User: The target is a lysozyme inhibitor LprI-like N-terminal domain-containing protein from Croceicoccus, possibly just one domain of it, and the design is a 64-residue minibinder.

Target: MKTRLAAIGIAFGALLYANSASADEYFERCVAQGSTSTDFAQCGAAWVEREEAALTQAWRRAYGSLSTQKAKSSLLAEQRLWISYKMASCKFYNTSEEFGSIGWSIQLPHCRAKVISDRVNQLNDYRRDIGE

Starting design: MSINKDPKDPEELWGQVEKLAKQDPDLAKLVDKFLEETDGQMEKALEIVQKLADKVQEYLKKKQ

Folding the sequences together gives this model.
């Protein structure tokens, strides 16, 4: 009886972890192969690049679906503000007194990739609400 | 009235542009048009942000 409860719990927990939206398989493999802070920073930069490519696609879909100039102007203004936020985001991980070299090499790019991923999701929500 | 086009950091260059655009609505329209042309991804590479800075500098010269 207790053995079956433990097996069910393990399987359920593994499914939840596998469905994490923040996980990136290429990033995890890249870090696992590296040994230096520079190696890890390069892994993070590649992840950010992939998220930026996804953002370009999400932007094109959402913005290209708008039919009024007022909506277009509003979304462009929002994107300017988001770019300013994105560029400032996550820099507190550069506080080496608090986070050391892991801060700038792993935590910062991980945080930045998630900031971009969240914007992708928001733009996809906008696209869904515009219709299609 | 000019942009320092020598920053090695695209974040600093974007910051200069955005500061000016907040004070000049016509410049803000220029930035918005550039965002349309680059699919909202101007921070992706230094080259893209430098192209924006060139356009802003050209605008500022014409305004004077």
């Amino acid at each position: 009886m207790k053995t079956r409860l433990a097996a069910i719990g393990i399987a359920f927990g593994a499914l939840l972890y596998a469905n994490s939206a923040s996980a990136d398989e290429y990033f995890e493999r890249c870090v696992a192969q590296g040994s230096t802070s520079t190696d890890f920073a390069q892994c993070g930069a590649a992840w950010v690049e992939r998220e930026e490519a996804a953002l370009t696609q999400a932007w094109r879909r959402a913005y290209g679906s708008l039919s009024t100039q007022k909506a277009k102007s509003s979304l462009l203004a929002e994107q300017r503000l988001w770019i300013s936020y994105k560029m400032a985001s996550c820099k507190f991980y550069n506080t080496s007194e608090e986070f050391g070299s892991i801060g700038w090499s792993i935590q910062l790019p991980h945080c930045r990739a998630k900031v971009i991923s969240d914007r992708v999701n928001q733009l996809n929500d906008y696209r869904r609400d515009i219709g299609e | 009235m000019s942009i320092n086009k020598d920053p090695k950091d695209p974040e600093e260059l974007w910051g200069q542009v955005e500061k000016l655009a907040k004070q000049d609505p016509d410049l803000a329209k220029l930035v918005d048009k550039f965002l349309e042309e680059t699919d909202g991804q101007m921070e992706k590479a230094l080259e893209i942000v430098q192209k924006l800075a060139d356009k802003v500098q050209e605008y500022l010269k014409k305004k004077q």

How does the design sit?

Expert: It lies against a helical face of the target. From the binder's first helix, E11 reaches target K91, and W14 rests on target R80, I83 and M87. From its second helix, V31, D32, L35 and E36 cover the area around target Y63, L76 and R80. The following loop brings D39, Q41 and E43 to the surface. All structures and binding outcomes here are computed estimates, and none has been measured.

User: What does E11R do? Binder E11 lies against target M87 and K91, forming a salt bridge with the lysine.

Expert: Predicted binding is weaker than for the starting design, and the mutant has no reliable placement. Reversing the charge probably turns attraction to target K91 into repulsion.

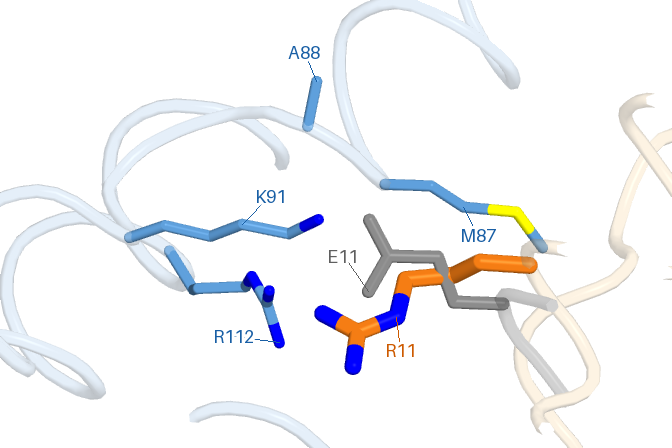
E11R near target M87, A88, K91 and R112, with the old side chain gray, the new one orange and target residues blue. The close-ups each come from a single predicted structure, whose polar contacts are dashed; some don't hold up in repeat predictions, and the text doesn't count them.

User: And A28E, where the second helix just grazes target R80?

Expert: Predicted binding is essentially unchanged, so the starting design remains the running best. The glutamate lies against target R80 and forms a salt bridge. Binder D32 already pairs with that arginine, so another acid may add little.

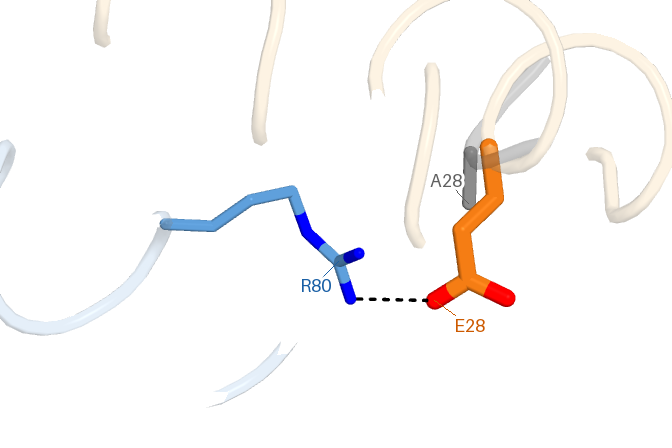
A28E beside target R80.

User: Binder D32 also touches target L76. What happens with D32R?

Expert: The mutation weakens predicted binding and leaves the pose uncertain. It removes the acid paired with target R80 and puts a positive charge there, which likely explains the loss.

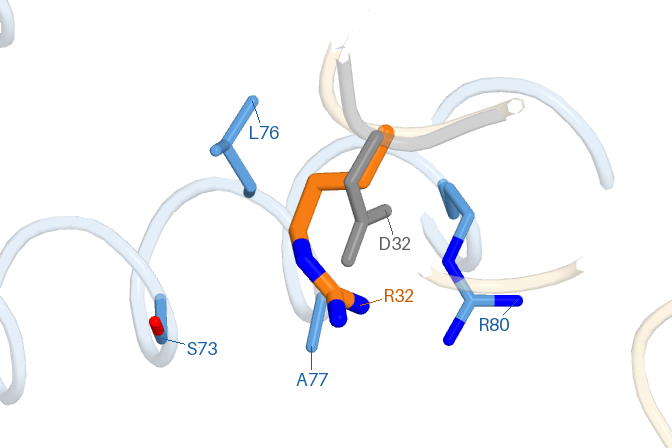
D32R overlaid on the earlier pose, near target L76 and R80.

User: What about A21Y/V31I? A21, in the first helix, brushes target R80, while V31, in the second, rests on it.

Expert: Predicted binding is weaker, with no dependable pose. Both side chains grow and may crowd the arginine, but their effects cannot be separated.

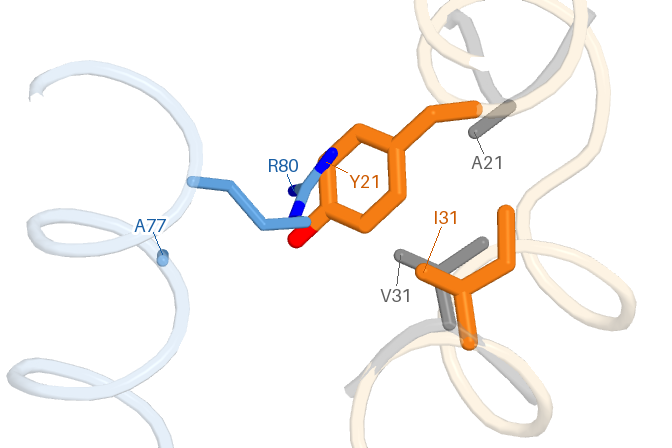
A21Y/V31I overlaid on the earlier pose, beside target A77 and R80.

User: Binder E36 hydrogen-bonds to target Y63 and contacts both it and L76. How does E36M fare?

Expert: It gives weaker predicted binding and an unsettled placement. Methionine is similar in length but cannot replace the carboxylate as a hydrogen-bond partner, suggesting that the polar contact with target Y63 matters.

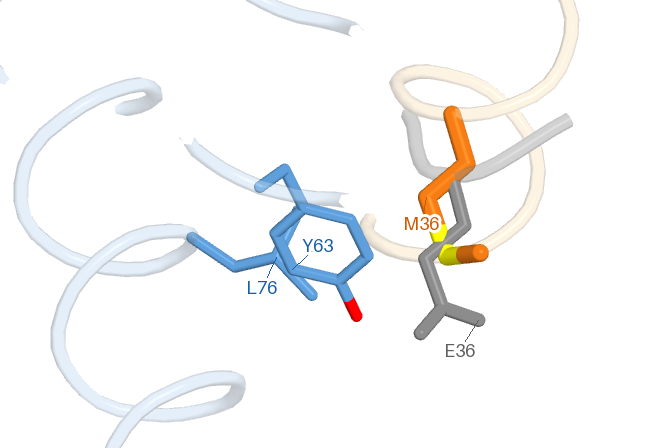
E36M beside target Y63 and L76.

User: In the loop, D39 leans on target R60 and K44 hardly reaches target E52. What comes of D39Y/K44M?

Expert: Predicted binding weakens, and no trustworthy pose emerges. Losing an acid beside target R60 is a plausible cause, though the lysine mutation could contribute too.

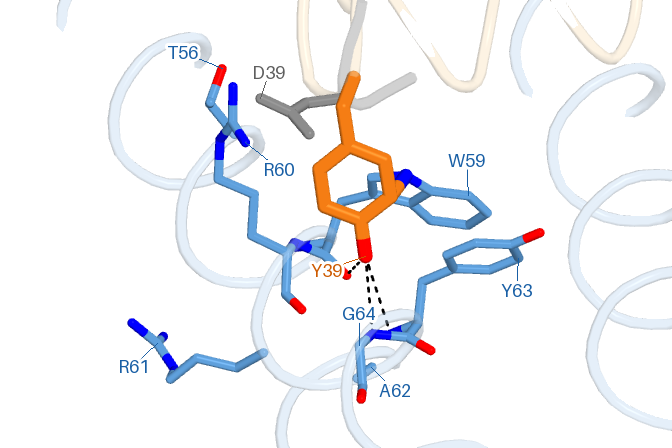
D39Y near target T56, W59, R60 and Y63.

User: Does E18Y change anything? That first-helix glutamate only skims target S84.

Expert: Yes, predicted binding is weaker, and the binder's placement becomes doubtful. The faint original contact doesn't explain this, although a rigid ring may fit poorly here.

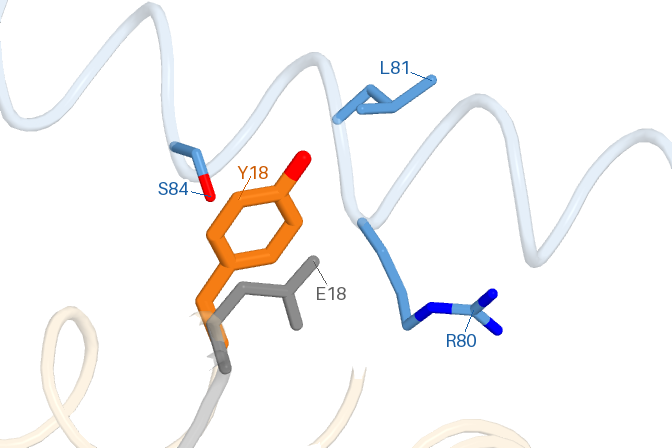
E18Y near target R80, L81 and S84.

User: And P10G, at the start of the first helix, where proline is marginally in touch with target M87?

Expert: Predicted binding stays about the same. Glycine also only brushes target M87, so the proline ring seems to contribute little. The starting design is still the running best.

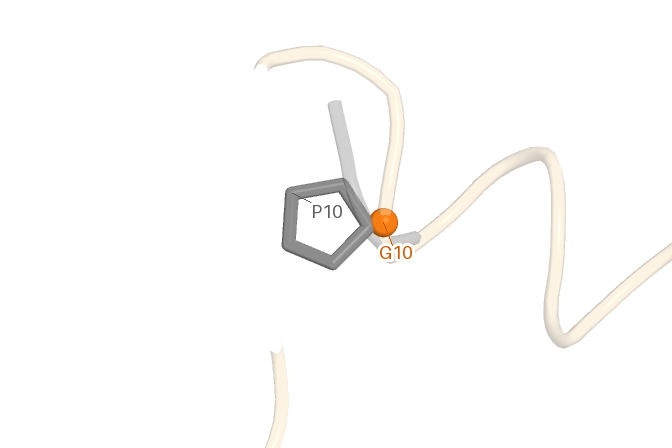
P10G, with no target residue close enough to draw.

User: How about E18M/E43D? E18 skims target S84, and loop residue E43 lies on target I83 and M87, close to the like-charged E52.

Expert: Predicted binding is stronger, making this mutant the running best. M18 settles against target R80. D43 remains near target E52 and on M87, but forms a salt bridge with K86. Binder L35 also gains contact with target L76, and binder Q41 a hydrogen bond to target T56. Flexible methionine may suit the arginine's hydrocarbon stem, and the shorter acid may suit the lysine, but neither mutation can take the credit alone.

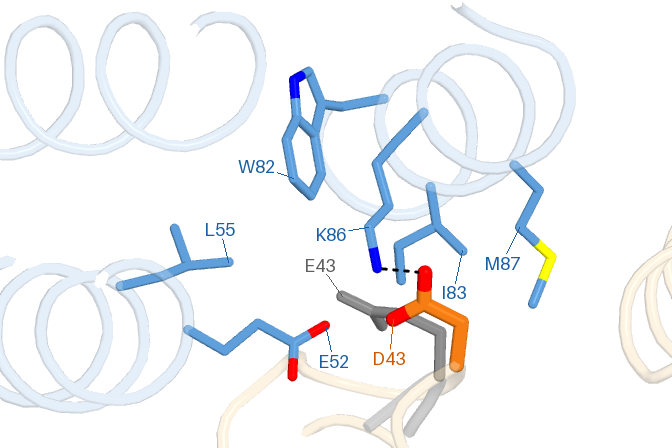
E43D near target E52, I83, K86 and M87.

User: From there, what does M18E/Q41N do? M18 rests on target R80, while Q41 contacts target L55 and T56 and hydrogen-bonds to T56 and the backbone of E52.

Expert: Against the running best, predicted binding is weaker. The restored E18 makes a salt bridge with target R80. N41 keeps target L55 but trades its former hydrogen bonds for one to K86, and binder L35 leaves target L76. The loss could reflect methionine's missing packing, asparagine's shorter reach, or both.

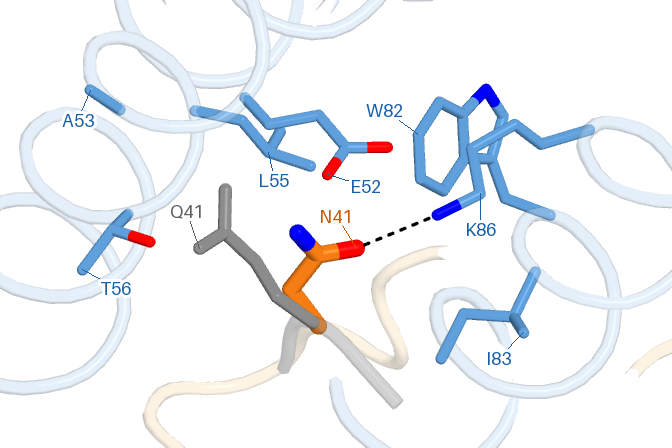
Q41N among target E52, L55, T56 and K86.

User: What about W14H/G40N? W14 spans target R80, I83, S84 and M87 and hydrogen-bonds to S84. In the loop, the backbone of G40 hydrogen-bonds to target Q79.

Expert: Predicted binding is much weaker, with no credible pose. Histidine offers less nonpolar surface than tryptophan, and replacing glycine may strain the loop. Either could be responsible.

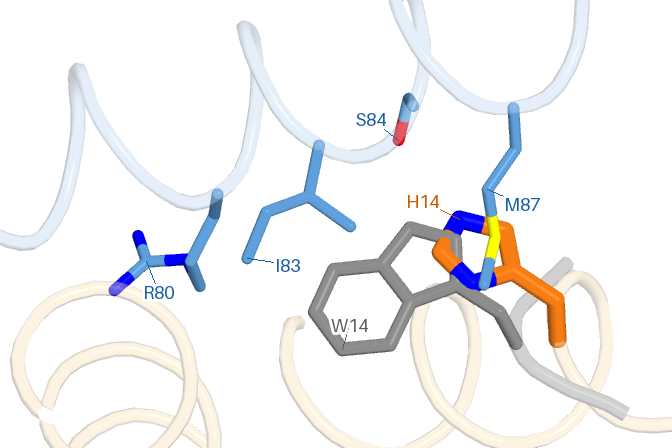
W14H overlaid on the earlier pose, against target R80, I83, S84 and M87.

User: Loop residue K44 makes only glancing contact with target E52 and T56. What happens with K44Y?

Expert: This mutation strengthens predicted binding and joins the running best. Y44 lies against target K86, M87 and R112, hydrogen-bonding to R112 and the backbone of K86. Binder E11 picks up target A88 and binder M42 picks up target M87, while binder Q41 loses its packing on target T56. The ring probably supplies useful surface in a positive neighborhood that suits lysine poorly.

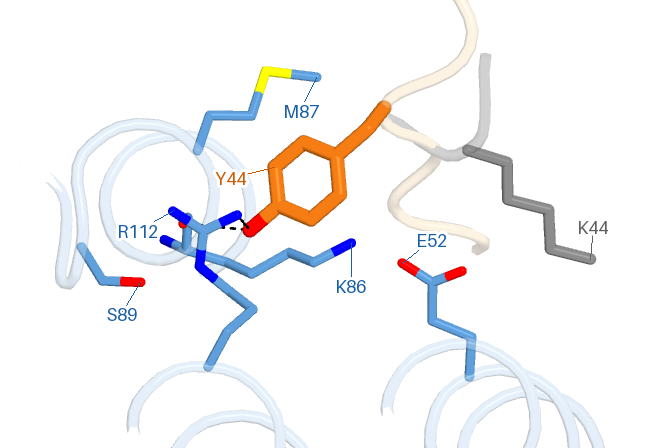
K44Y near target K86, M87 and R112, with the old binder overlaid on the new pose.

User: And T38N? That position ends the second helix and has no consistent target contact.

Expert: Predicted binding is stronger again, so N38 is carried forward. It has no consistent contact either, and binder E11 and E36 lose their packing on target A88 and L76, respectively. The contacts don't explain the gain, though asparagine may favor the turn out of the helix.

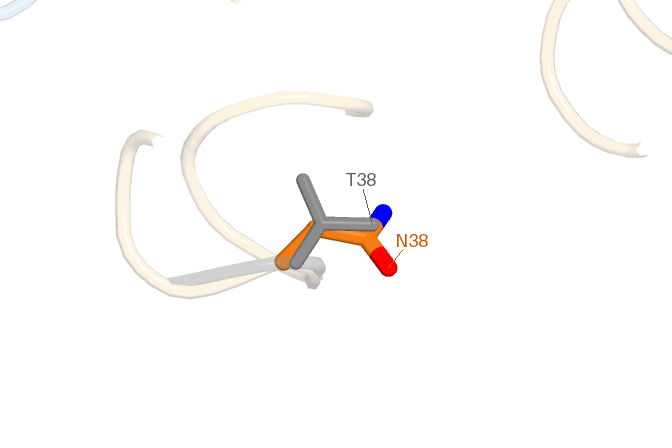
T38N, with no target residue near enough to show.

User: Binder D39 now touches target T56 and R60, with a salt bridge to R60. What does D39I do?

Expert: It makes predicted binding far weaker. I39 shifts to target W59 and Q79. Some contacts appear elsewhere, but binder V31, D32 and L35 lose their packing on target R80, L76 and I83, respectively. Losing the salt bridge may let the loop move and unseat the second helix.

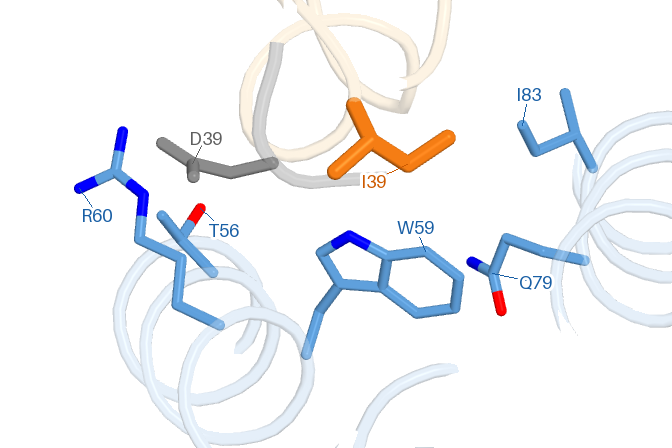
D39I near target W59, R60 and Q79.

User: What about D39L, replacing the same partner of target R60?

Expert: Predicted binding is far weaker here too, and the pose is unresolved. Leucine branches farther from the backbone than isoleucine, so the shared problem is likelier the missing charge than one particular shape. The earlier tyrosine mutant fits that reading.

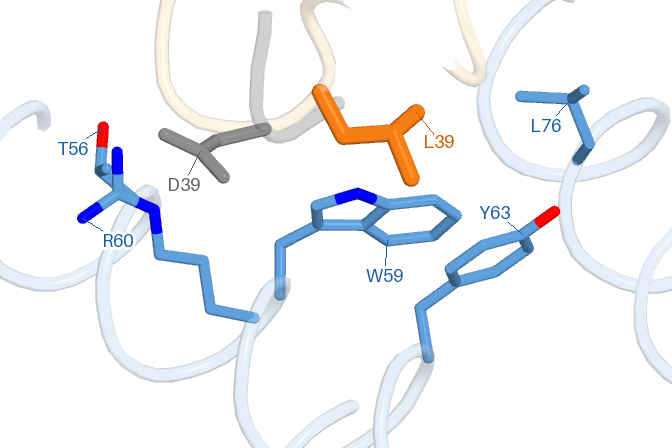
D39L near target T56, W59 and R60.

User: In the second helix, L35 nestles against target R80 and I83. How does L35F turn out?

Expert: The result is much weaker predicted binding, without a reliable placement. Both residues are hydrophobic, so the space probably cannot accommodate the larger, flatter ring.

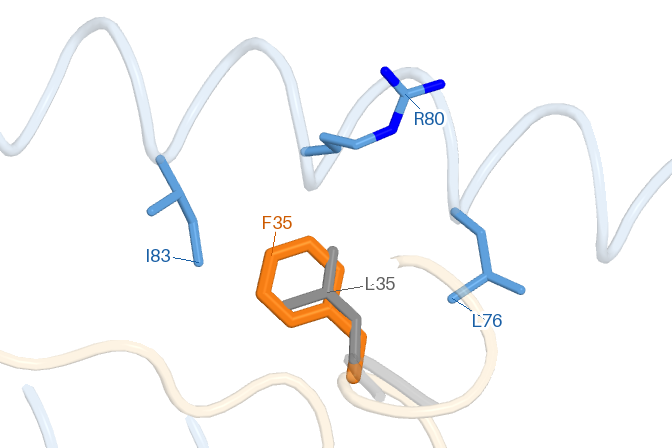
L35F beside target L76, R80 and I83.

User: And A45G, at a loop position with no lasting target contact?

Expert: Predicted binding is far stronger, and this becomes the running best. Glycine makes no steady contact itself. Binder D9 gains a salt bridge with target K91, and binder E11 and Q41 regain their packing on target A88 and T56, although Y44 loses its hydrogen bond to target R112. Extra backbone freedom may let the loop settle better, but that is an inference.

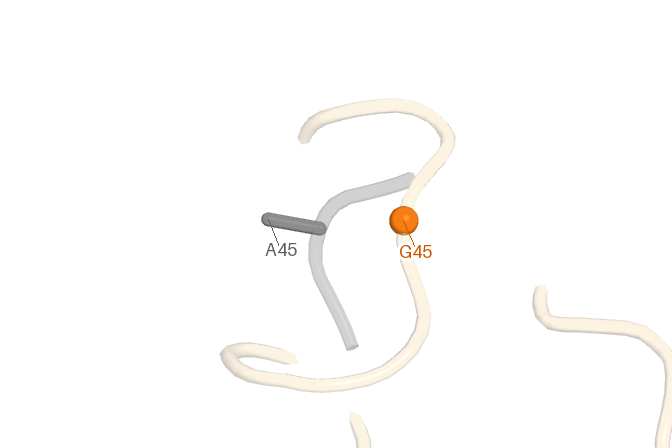
A45G with the old binder overlaid on the new pose and no target residue close enough to draw.

User: What does D32Y do? The aspartate still touches target L76 and pairs with R80.

Expert: Predicted binding is much weaker, and the placement is uncertain. Like arginine here, tyrosine removes the negative charge and adds bulk, so both mutants suggest a need for a small acid.

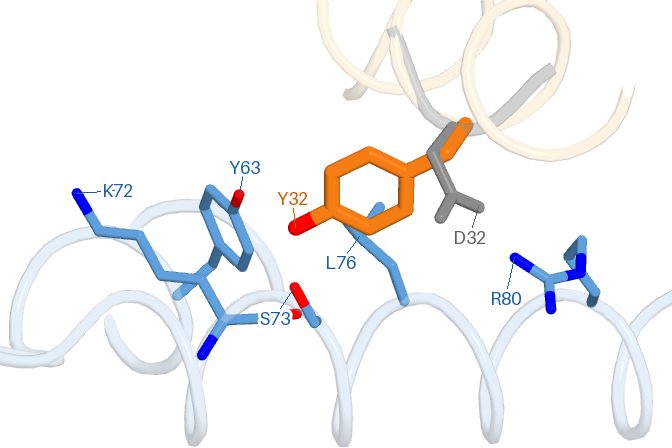
D32Y overlaid on the earlier pose, near target Y63, L76 and R80.

User: Which design is best overall?

Expert: The one carrying E18M/T38N/E43D/K44Y/A45G. Its predicted binding is far stronger than the starting design's, and its interface is modelled with confidence.

Final design: MSINKDPKDPEELWGQVMKLAKQDPDLAKLVDKFLEENDGQMDYGLEIVQKLADKVQEYLKKKQ

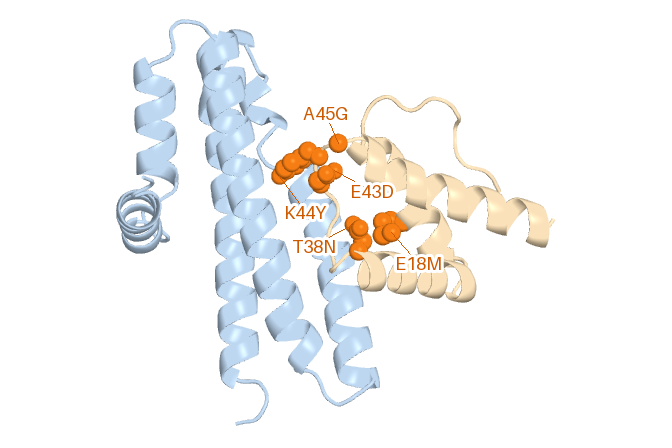
The final complex, with the target pale blue, the binder pale orange and side chains that differ from the start as orange spheres.

User: What does this target want from a binder?

Expert: The predictions favor acids facing its positive residues: binder E11, joined by D9, at target K91, binder D32 at target R80, and binder D39 at target R60. They also favor keeping binder E36 as a hydrogen-bond partner for target Y63.

Among these polar contacts, binder W14 and L35 cover the patch around target R80 and I83, supported by M18, V31 and M42. Leucine is preferred to a ring at 35, while the case for W14, M18 and V31 rests on contacts and paired mutations.

In the binder's loop, the predictions favor tyrosine at 44, against target V48, K86 and R112, with N38 and G45 probably helping through backbone shape. G40, Q41 and D43 belong to the best design but are never mutated alone, and D43 ends up near target E52 without its salt bridge.

They disfavor charge reversals at binder positions 11 and 32, hydrophobic replacements at 36 and 39, and aromatic rings at 18, 32 and 35.